Biochemist: A tyrosine on a helix stands out at this site, among histidines and charged side chains. The target is a rhodanese domain-containing protein from an Acidobacteriota bacterium: MPEIRQLSASEAAALIESDPTIERVDVRTEQEREIAAIAGFRLLDRKYHDQLRLLDRDTPIVFQCHHGIRSQHAAEYFRQQGFTTLYNLHGGIDAWSLVVDPSVPRY

The starting nanobody, numbered sequentially along its chain, is: EVQLQESGGGLVQAGGSLRLSCAASGRGVSLYDFGWFRQAPGKEREFVAEISYDGGSTYYADSVKGRFTISRDNAKNTVYLQMNSLKPEDTAVYYCAARLFFFKDWEYWGQGTQVTVSS

Predicted complex (target, then binder):
């Protein structure tokens, strides 16, 4: 089975900068997004989920949640659907706020 | 795709207890939240109880708090609703429902099981 690759916040930022086509998936709630969000990440609602399932299986996808737990489980779900290039943001938006972009609120 | 089958309904006197079961089958059921809903004759389907995919969170409608308990057994892929101190107004068809943990809307529904509470 393909590995889900763990990225530090710095590694995720570098990866996203190097490949702006990478899918960036927010595995939180609408309420959490109202508090804080990473630019370019899109909430994993039903519509986005259905769109993602139409993509080529080798499409790179980065999953993000608050601390990296929910996003890991979402990445596992997509691996079961046949996706092969999956990344988890270790420490979630919380680590991102501390290391990459302090303007993103912590909560 | 997930399939749900409820069981355990029946006739019970007011003040009594019943335990409903929902057998879940399909790929990846461990990533699903489960809920119980009910529908009385002439009324809209209403939320009763919910349990998160990891078992860490439960939520209840105000009308059943303190009387009903939702639980899950992941080894058996089964969700339970323990109903105590039953009242005639609890009479309804009870439905099990499931959704992937990151969805808001319930995607899969069972056929329902009738619960009748006599006064």
């Amino acid at each position: 089975m393909p590995e889900i690759r763990q990225l530090s916040a710095s590694e995720a930022a570098a990866l996203i900068e190097s490949d702006p086509t990478i899918e960036r998936v927010d595995v939180r709630t609408e309420q959490e997004r109202e508090i804080a969000a990473i630019a370019g990440f899109r909430l994993l609602d039903r519509k986005y989920h259905d769109q993602l399932r139409l993509l080529d299986r080798d499409t790179p996808i980065v999953f993000q949640c608050h601390h990296g737990i929910r996003s890991q489980h979402a990445a596992e779900y997509f691996r079961q659907q046949g996706f092969t290039t999956l990344y988890n943001l270790h420490g979630g938006i919380d680590a991102w706020s501390l290391v990459v972009d302090p303007s993103v609120p912590r909560y | 795709e997930v399939q749900l089958q409820e069981s355990g309904g029946g006739l019970v006197q007011a003040g009594g207890s019943l335990r409903l079961s929902c057998a879940a089958s399909g790929r990846g059921v461990s990533l699903y939240d489960f809920g119980w809903f009910r529908q009385a004759p002439g009324k809209e389907r209403e939320f009763v109880a919910e349990i998160s995919y990891d078992g860490g969170s439960t939520y209840y409608a105000d009308s059943v708090k303190g009387r009903f308990t939702i639980s899950r057994d992941n080894a058996k892929n089964t969700v339970y609703l323990q109903m105590n101190s039953l009242k005639p107004e609890d009479t309804a068809v009870y439905y099990c429902a499931a959704r992937l943990f990151f969805f808001k809307d319930w995607e899969y529904w069972g056929q329902g099981t009738q619960v009748t509470v006599s006064s």

How do they meet?

Structural biologist: All structures and changes in binding here are computed, with no laboratory measurement behind them. That tyrosine, the target's Tyr77, touches the binder's Leu31 in CDR1 and Leu100 and Phe102 in CDR3. Binder Phe101 and Phe103 lie against neighboring surface, Tyr53 hydrogen-bonds to target His73, and Lys104 and Glu107 form salt bridges with target Glu30 and Arg46.

Biochemist: What does glutamine in place of Glu107, in CDR3, do?

Structural biologist: Predicted binding is essentially unchanged. Neutral glutamine gives up the salt bridge and only grazes target Arg46, while binder Phe103 loses contact with target Asp45. That charge pair seems dispensable. The starting design remains the current lead.

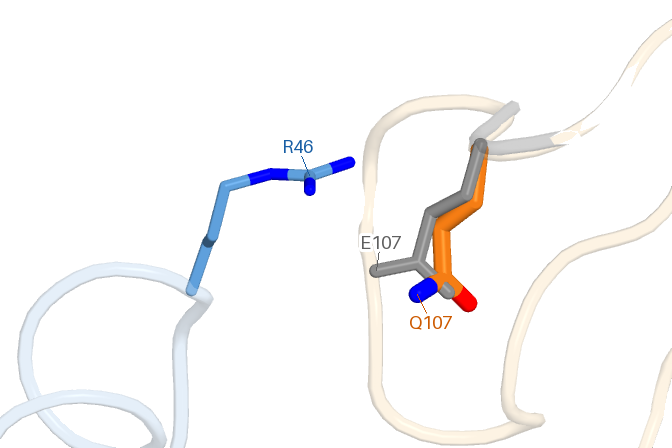
Glutamine in place of Glu107 near target Arg46, with the old side chain gray, the new one orange and target residues blue. Here and below, any dashes link polar atoms that lie close in one sampled model; the discussion ignores those that don't recur across predictions.

Biochemist: And leucine in place of Phe103, in the same loop?

Structural biologist: This mutant ranks higher and becomes the current lead. Phenylalanine rests against the target's Asp45, Arg46 and His49; leucine keeps Asp45 and Arg46 but leaves the histidine. A smaller hydrophobic group may fit more comfortably along these charged residues.

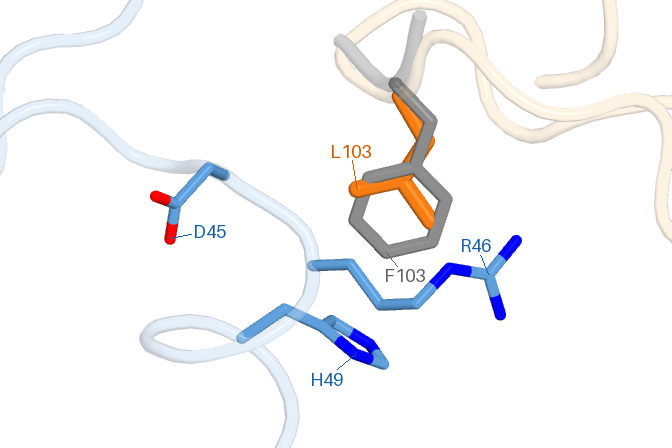
Leucine in place of Phe103, with target Asp45, Arg46 and His49.

Biochemist: Suppose we have aspartate in place of Gly28 in CDR1, plus tyrosine in place of Phe102 in CDR3.

Structural biologist: The modelled interaction gets much weaker, so neither is kept. The nanobody binds in a different orientation: glycine skims target Gln80, whereas aspartate ends up by Asp45 and Arg46. Phe102 sits against the target's Leu44, His49 and Tyr77. Tyrosine trades His49 for His73 and Ala74 and hydrogen-bonds to the backbone of Val27. This pair alone cannot tell us which mutation is responsible.

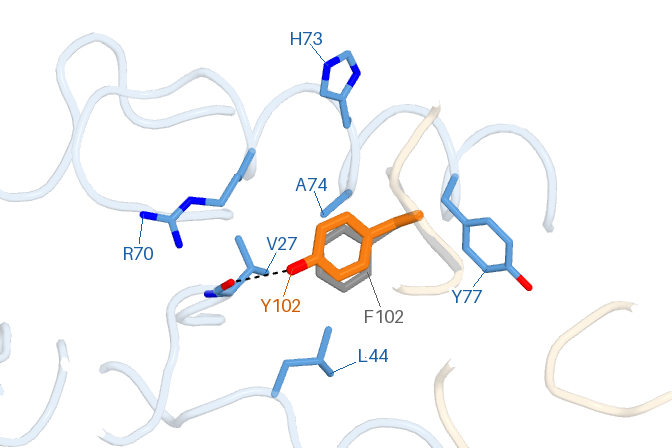
Tyrosine in place of Phe102, with the old binder laid onto the new pose and target Val27, Leu44, His73, Ala74 and Tyr77 shown.

Biochemist: What about tyrosine in place of Phe102 by itself?

Structural biologist: It ranks far lower, with no reliable binding pose, so this mutation suffices for a large predicted loss. Tyrosine adds only a hydroxyl, but the space between the target's Leu44, His49 and Tyr77 may be too tight or too nonpolar for it. Phenylalanine stays.

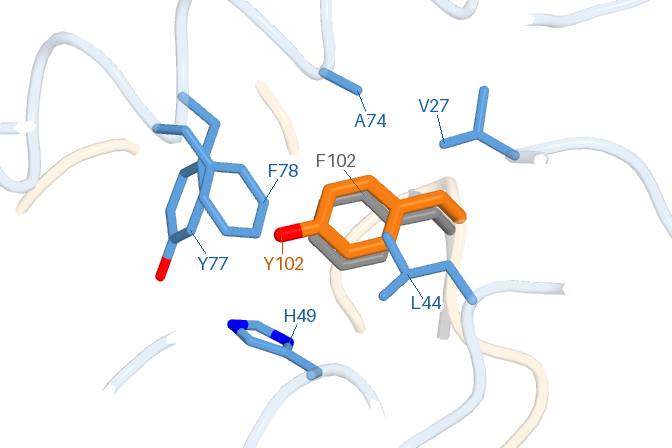
Tyrosine in place of Phe102, with target Leu44, His49 and Tyr77.

Biochemist: How does proline in place of Leu31, in CDR1, fare?

Structural biologist: It ranks about level with the current lead and is not adopted. Leucine touches the target's His73 and Tyr77 in that lead, while proline keeps just Tyr77. Apparently a compact, rigid ring is tolerated, and this His73 contact adds little.

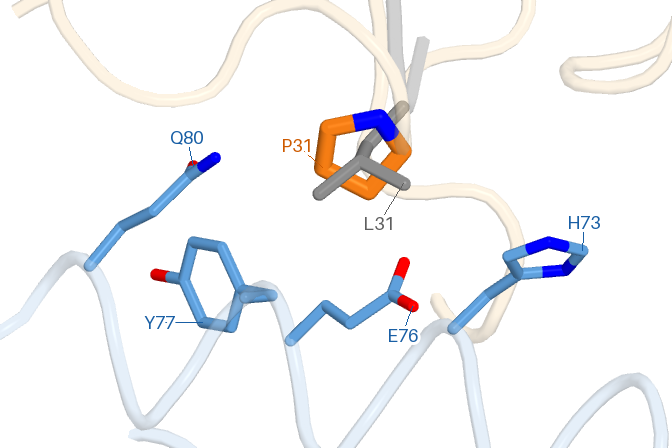
Proline in place of Leu31, with target His73 and Tyr77.

Biochemist: Take isoleucine in place of Phe102.

Structural biologist: That is a far poorer predicted binder, and is dropped. It has no dependable placement on the target. Isoleucine is hydrophobic, but probably cannot reproduce the flat ring's fit against target Leu44, His49 and Tyr77.

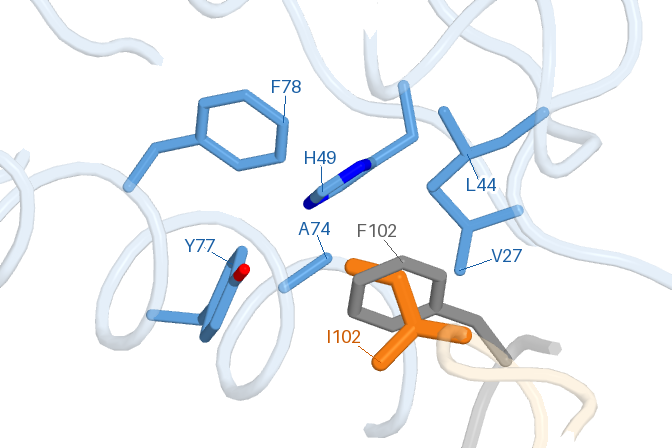
Isoleucine in place of Phe102, with target Leu44, His49 and Tyr77.

Biochemist: What happens with tyrosine in place of Asp105, in CDR3?

Structural biologist: Predicted binding is sharply reduced, so aspartate stays. It only brushes target Arg46, yet the mutant has no trustworthy pose. So faint a contact doesn't explain the loss; perhaps the charge matters, or a bulky ring disturbs the loop.

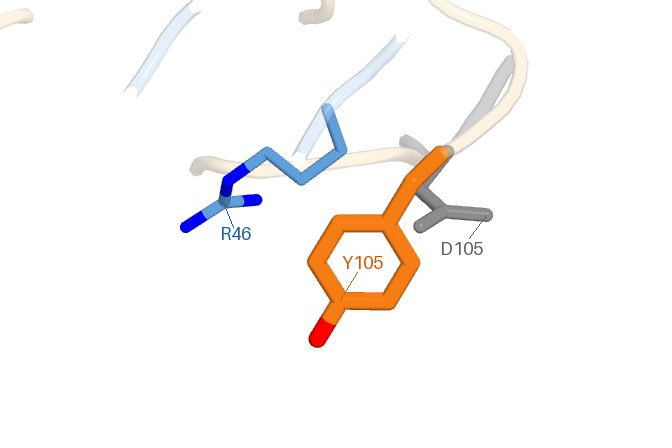
Tyrosine in place of Asp105, with target Arg46.

Biochemist: And valine in place of Phe102?

Structural biologist: The mutant is expected to be a much weaker binder and is set aside. Its position on the target is uncertain. Valine is short and branches near the backbone, so it likely cannot span target Leu44, His49 and Tyr77 as the ring does.

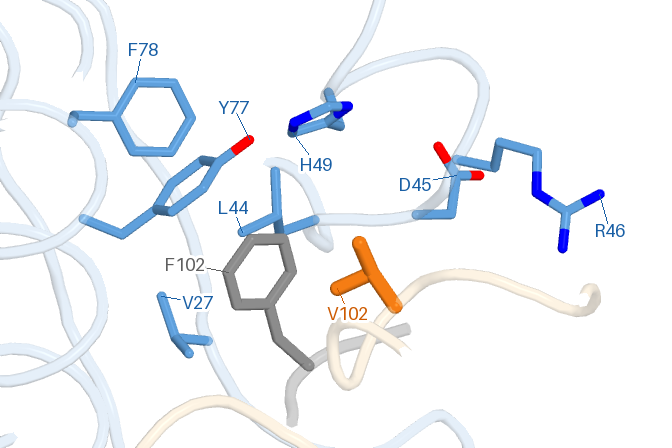
Valine in place of Phe102, with target Leu44, His49 and Tyr77.

Biochemist: Consider isoleucine in place of Leu103.

Structural biologist: It ranks lower, and leucine is retained. Leucine meets both Asp45 and Arg46 of the target, but isoleucine meets only Arg46. They are isomers, so shape is the likely cause: branching closer to the backbone may keep isoleucine from reaching the aspartate.

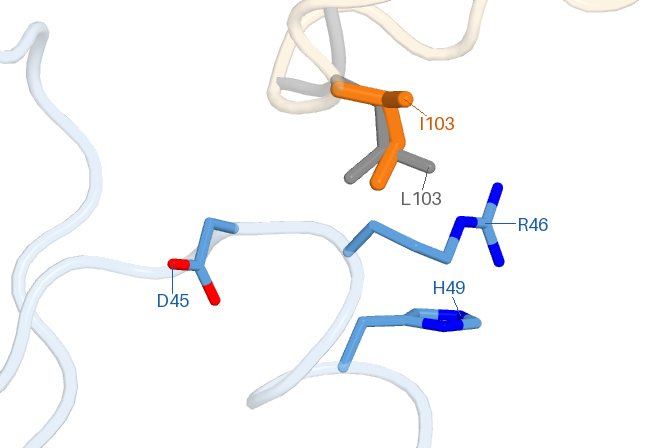
Isoleucine in place of Leu103, with target Asp45 and Arg46.

Biochemist: What of threonine in place of Tyr53 in CDR2, together with valine in place of Leu100 in CDR3?

Structural biologist: The modelled interaction gets far weaker, and both are discarded. No convincing pose emerges. Tyr53 packs against and hydrogen-bonds to target His73, while Leu100 rests on Tyr77. Shorter side chains might fall short of that helix, though their separate effects are unknown.

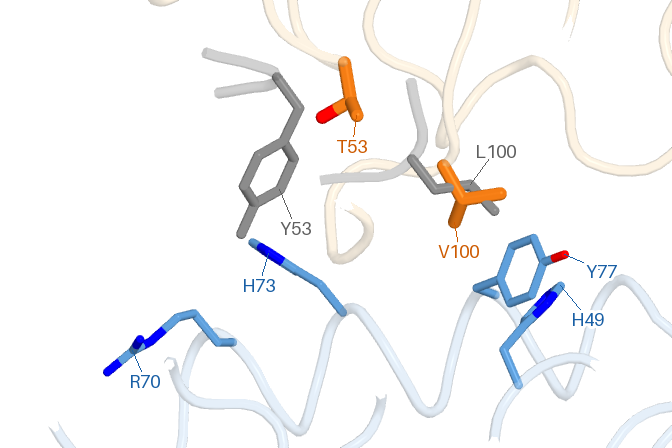
Threonine in place of Tyr53 and valine in place of Leu100, with target His73 and Tyr77.

Biochemist: How about serine in place of Gly28, with glutamate in place of Asp105?

Structural biologist: Predicted binding is improved, and both join Leu103 in the current lead. Glycine lightly touches target Gln80, and serine grazes Tyr77 as well. Glutamate keeps the negative charge and, like aspartate, merely skims target Arg46. These faint contacts don't account for the gain, and neither mutation can take sole credit.

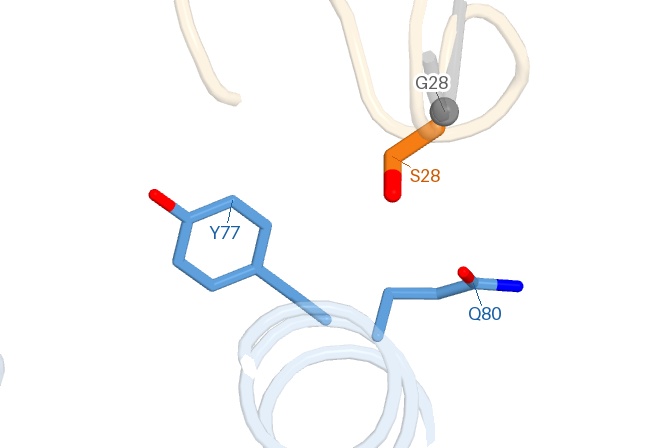
Serine in place of Gly28, with target Tyr77 and Gln80.

Biochemist: What does tyrosine in place of Leu100 do?

Structural biologist: It makes a much poorer predicted binder, so leucine stays. Leucine now contacts the target's His49 and Tyr77; tyrosine keeps only Tyr77, and the nanobody shifts. Binder Leu31 comes off Tyr77, Tyr53 loses its hydrogen bond to His73, and Phe101 leaves target Ala74. The larger ring seems to wedge the surfaces out of register.

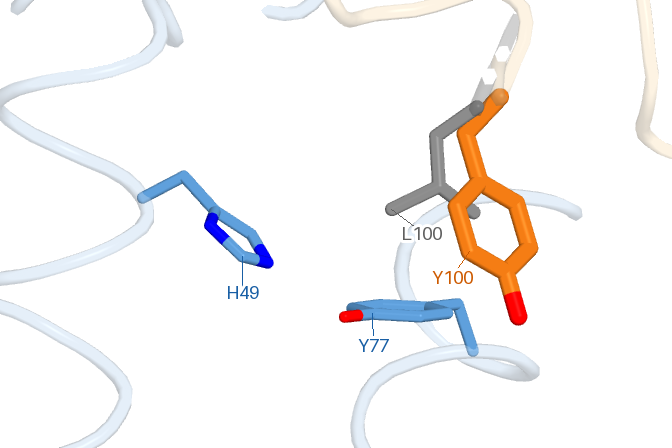
Tyrosine in place of Leu100, with target His49 and Tyr77.

Biochemist: And phenylalanine in place of Leu31?

Structural biologist: This one is expected to be a stronger binder and takes over as the current lead. Leucine lies against target Tyr77, and phenylalanine covers both Tyr77 and Glu76. A broad aromatic face plausibly suits this stretch of helix.

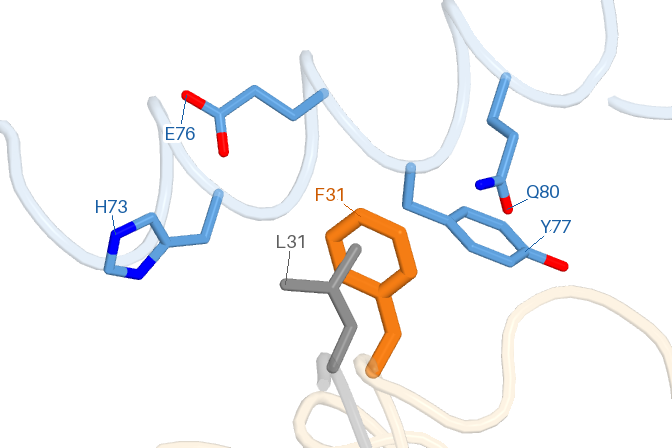
Phenylalanine in place of Leu31, with target Glu76 and Tyr77.

Biochemist: Suppose we have glycine in place of Ser28 and aspartate in place of Leu103.

Structural biologist: Predicted binding is about the same, so the current lead stands. In that lead, Ser28 rests on target Tyr77 and hydrogen-bonds to Gln80 and Gln81; glycine offers just a backbone hydrogen bond to Gln80. Aspartate replaces leucine's packing with a salt bridge to target Arg46.

The nanobody also shifts. Its Glu1 pairs with target Arg53, while its Arg27 moves away from that like charge. Phe31 trades target Glu76 for Leu44 and Ala74, and Tyr53 loses its hydrogen bond to His73. Gains and losses may cancel, so neither mutation is shown to be neutral alone.

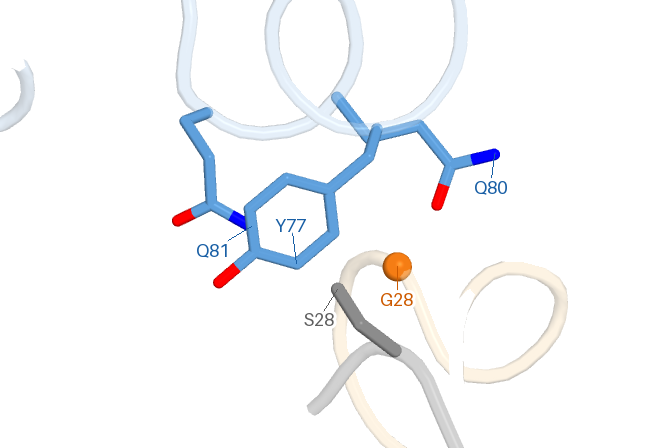
Glycine in place of Ser28, with target Tyr77, Gln80 and Gln81.

Biochemist: What about methionine in place of Phe31?

Structural biologist: The modelled interaction gets weaker, and phenylalanine is kept. Methionine retains target Glu76 and Tyr77 and even adds His73, so the contacts alone don't explain it. A flexible chain may pay more to settle on the helix than a rigid ring does.

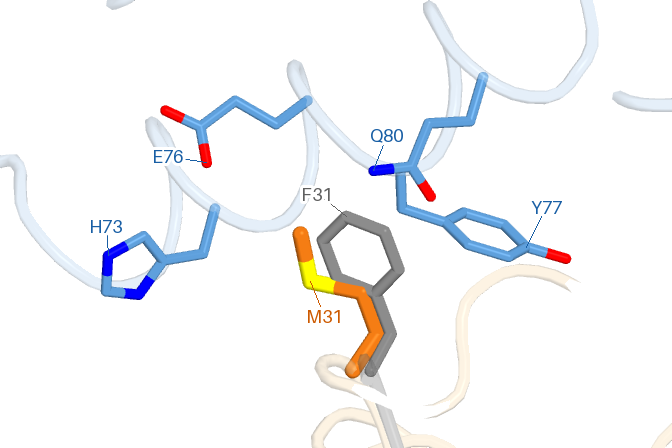
Methionine in place of Phe31, with target His73, Glu76 and Tyr77.

Biochemist: And serine in place of Phe102?

Structural biologist: It ranks far below the current lead, without a credible pose, and is not kept. Small, polar serine presumably leaves the space between target Leu44, His49 and Tyr77 unfilled.

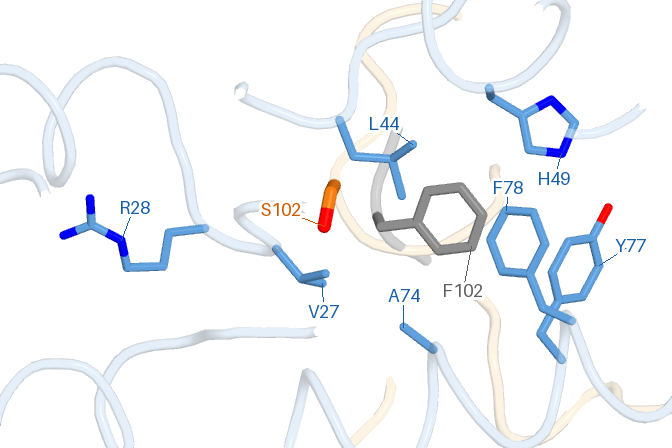
Serine in place of Phe102, with target Leu44, His49 and Tyr77.

Biochemist: Which design comes out best overall?

Structural biologist: The one carrying Ser28, Phe31, Leu103 and Glu105. It ranks far higher than the start, with a confidently predicted interface. Its sequence is: EVQLQESGGGLVQAGGSLRLSCAASGRSVSFYDFGWFRQAPGKEREFVAEISYDGGSTYYADSVKGRFTISRDNAKNTVYLQMNSLKPEDTAVYYCAARLFFLKEWEYWGQGTQVTVSS

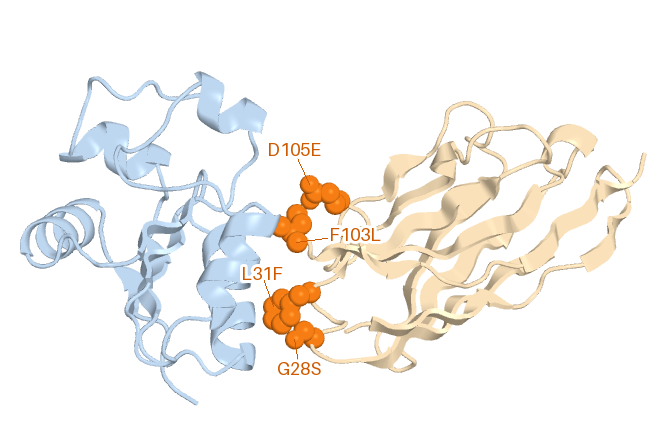
The whole final complex, with the target pale blue, the binder pale orange and side chains that differ from the start as orange spheres.

Biochemist: So what does this target want from a binder?

Structural biologist: The predictions favor hydrophobic side chains of the right shape around target Tyr77. Above all, they favor phenylalanine at binder position 102, against target Leu44, His49 and Tyr77. They also prefer leucine at 100, phenylalanine at 31 over target Glu76 and Tyr77, and leucine at 103 along target Asp45 and Arg46, although aspartate there holds level when paired with Gly28.

Binder Tyr53 and Phe101 cover target His73, and Lys104 pairs with target Glu30, but none is varied alone. Ser28 and Glu105 are favored as a pair, while the charge at 107 appears optional.

The predictions argue against tyrosine, isoleucine, valine or serine at 102, tyrosine at 100 or 105, and shortening 53 and 100 together. Less strongly, they disfavor isoleucine or phenylalanine at 103 and methionine at 31.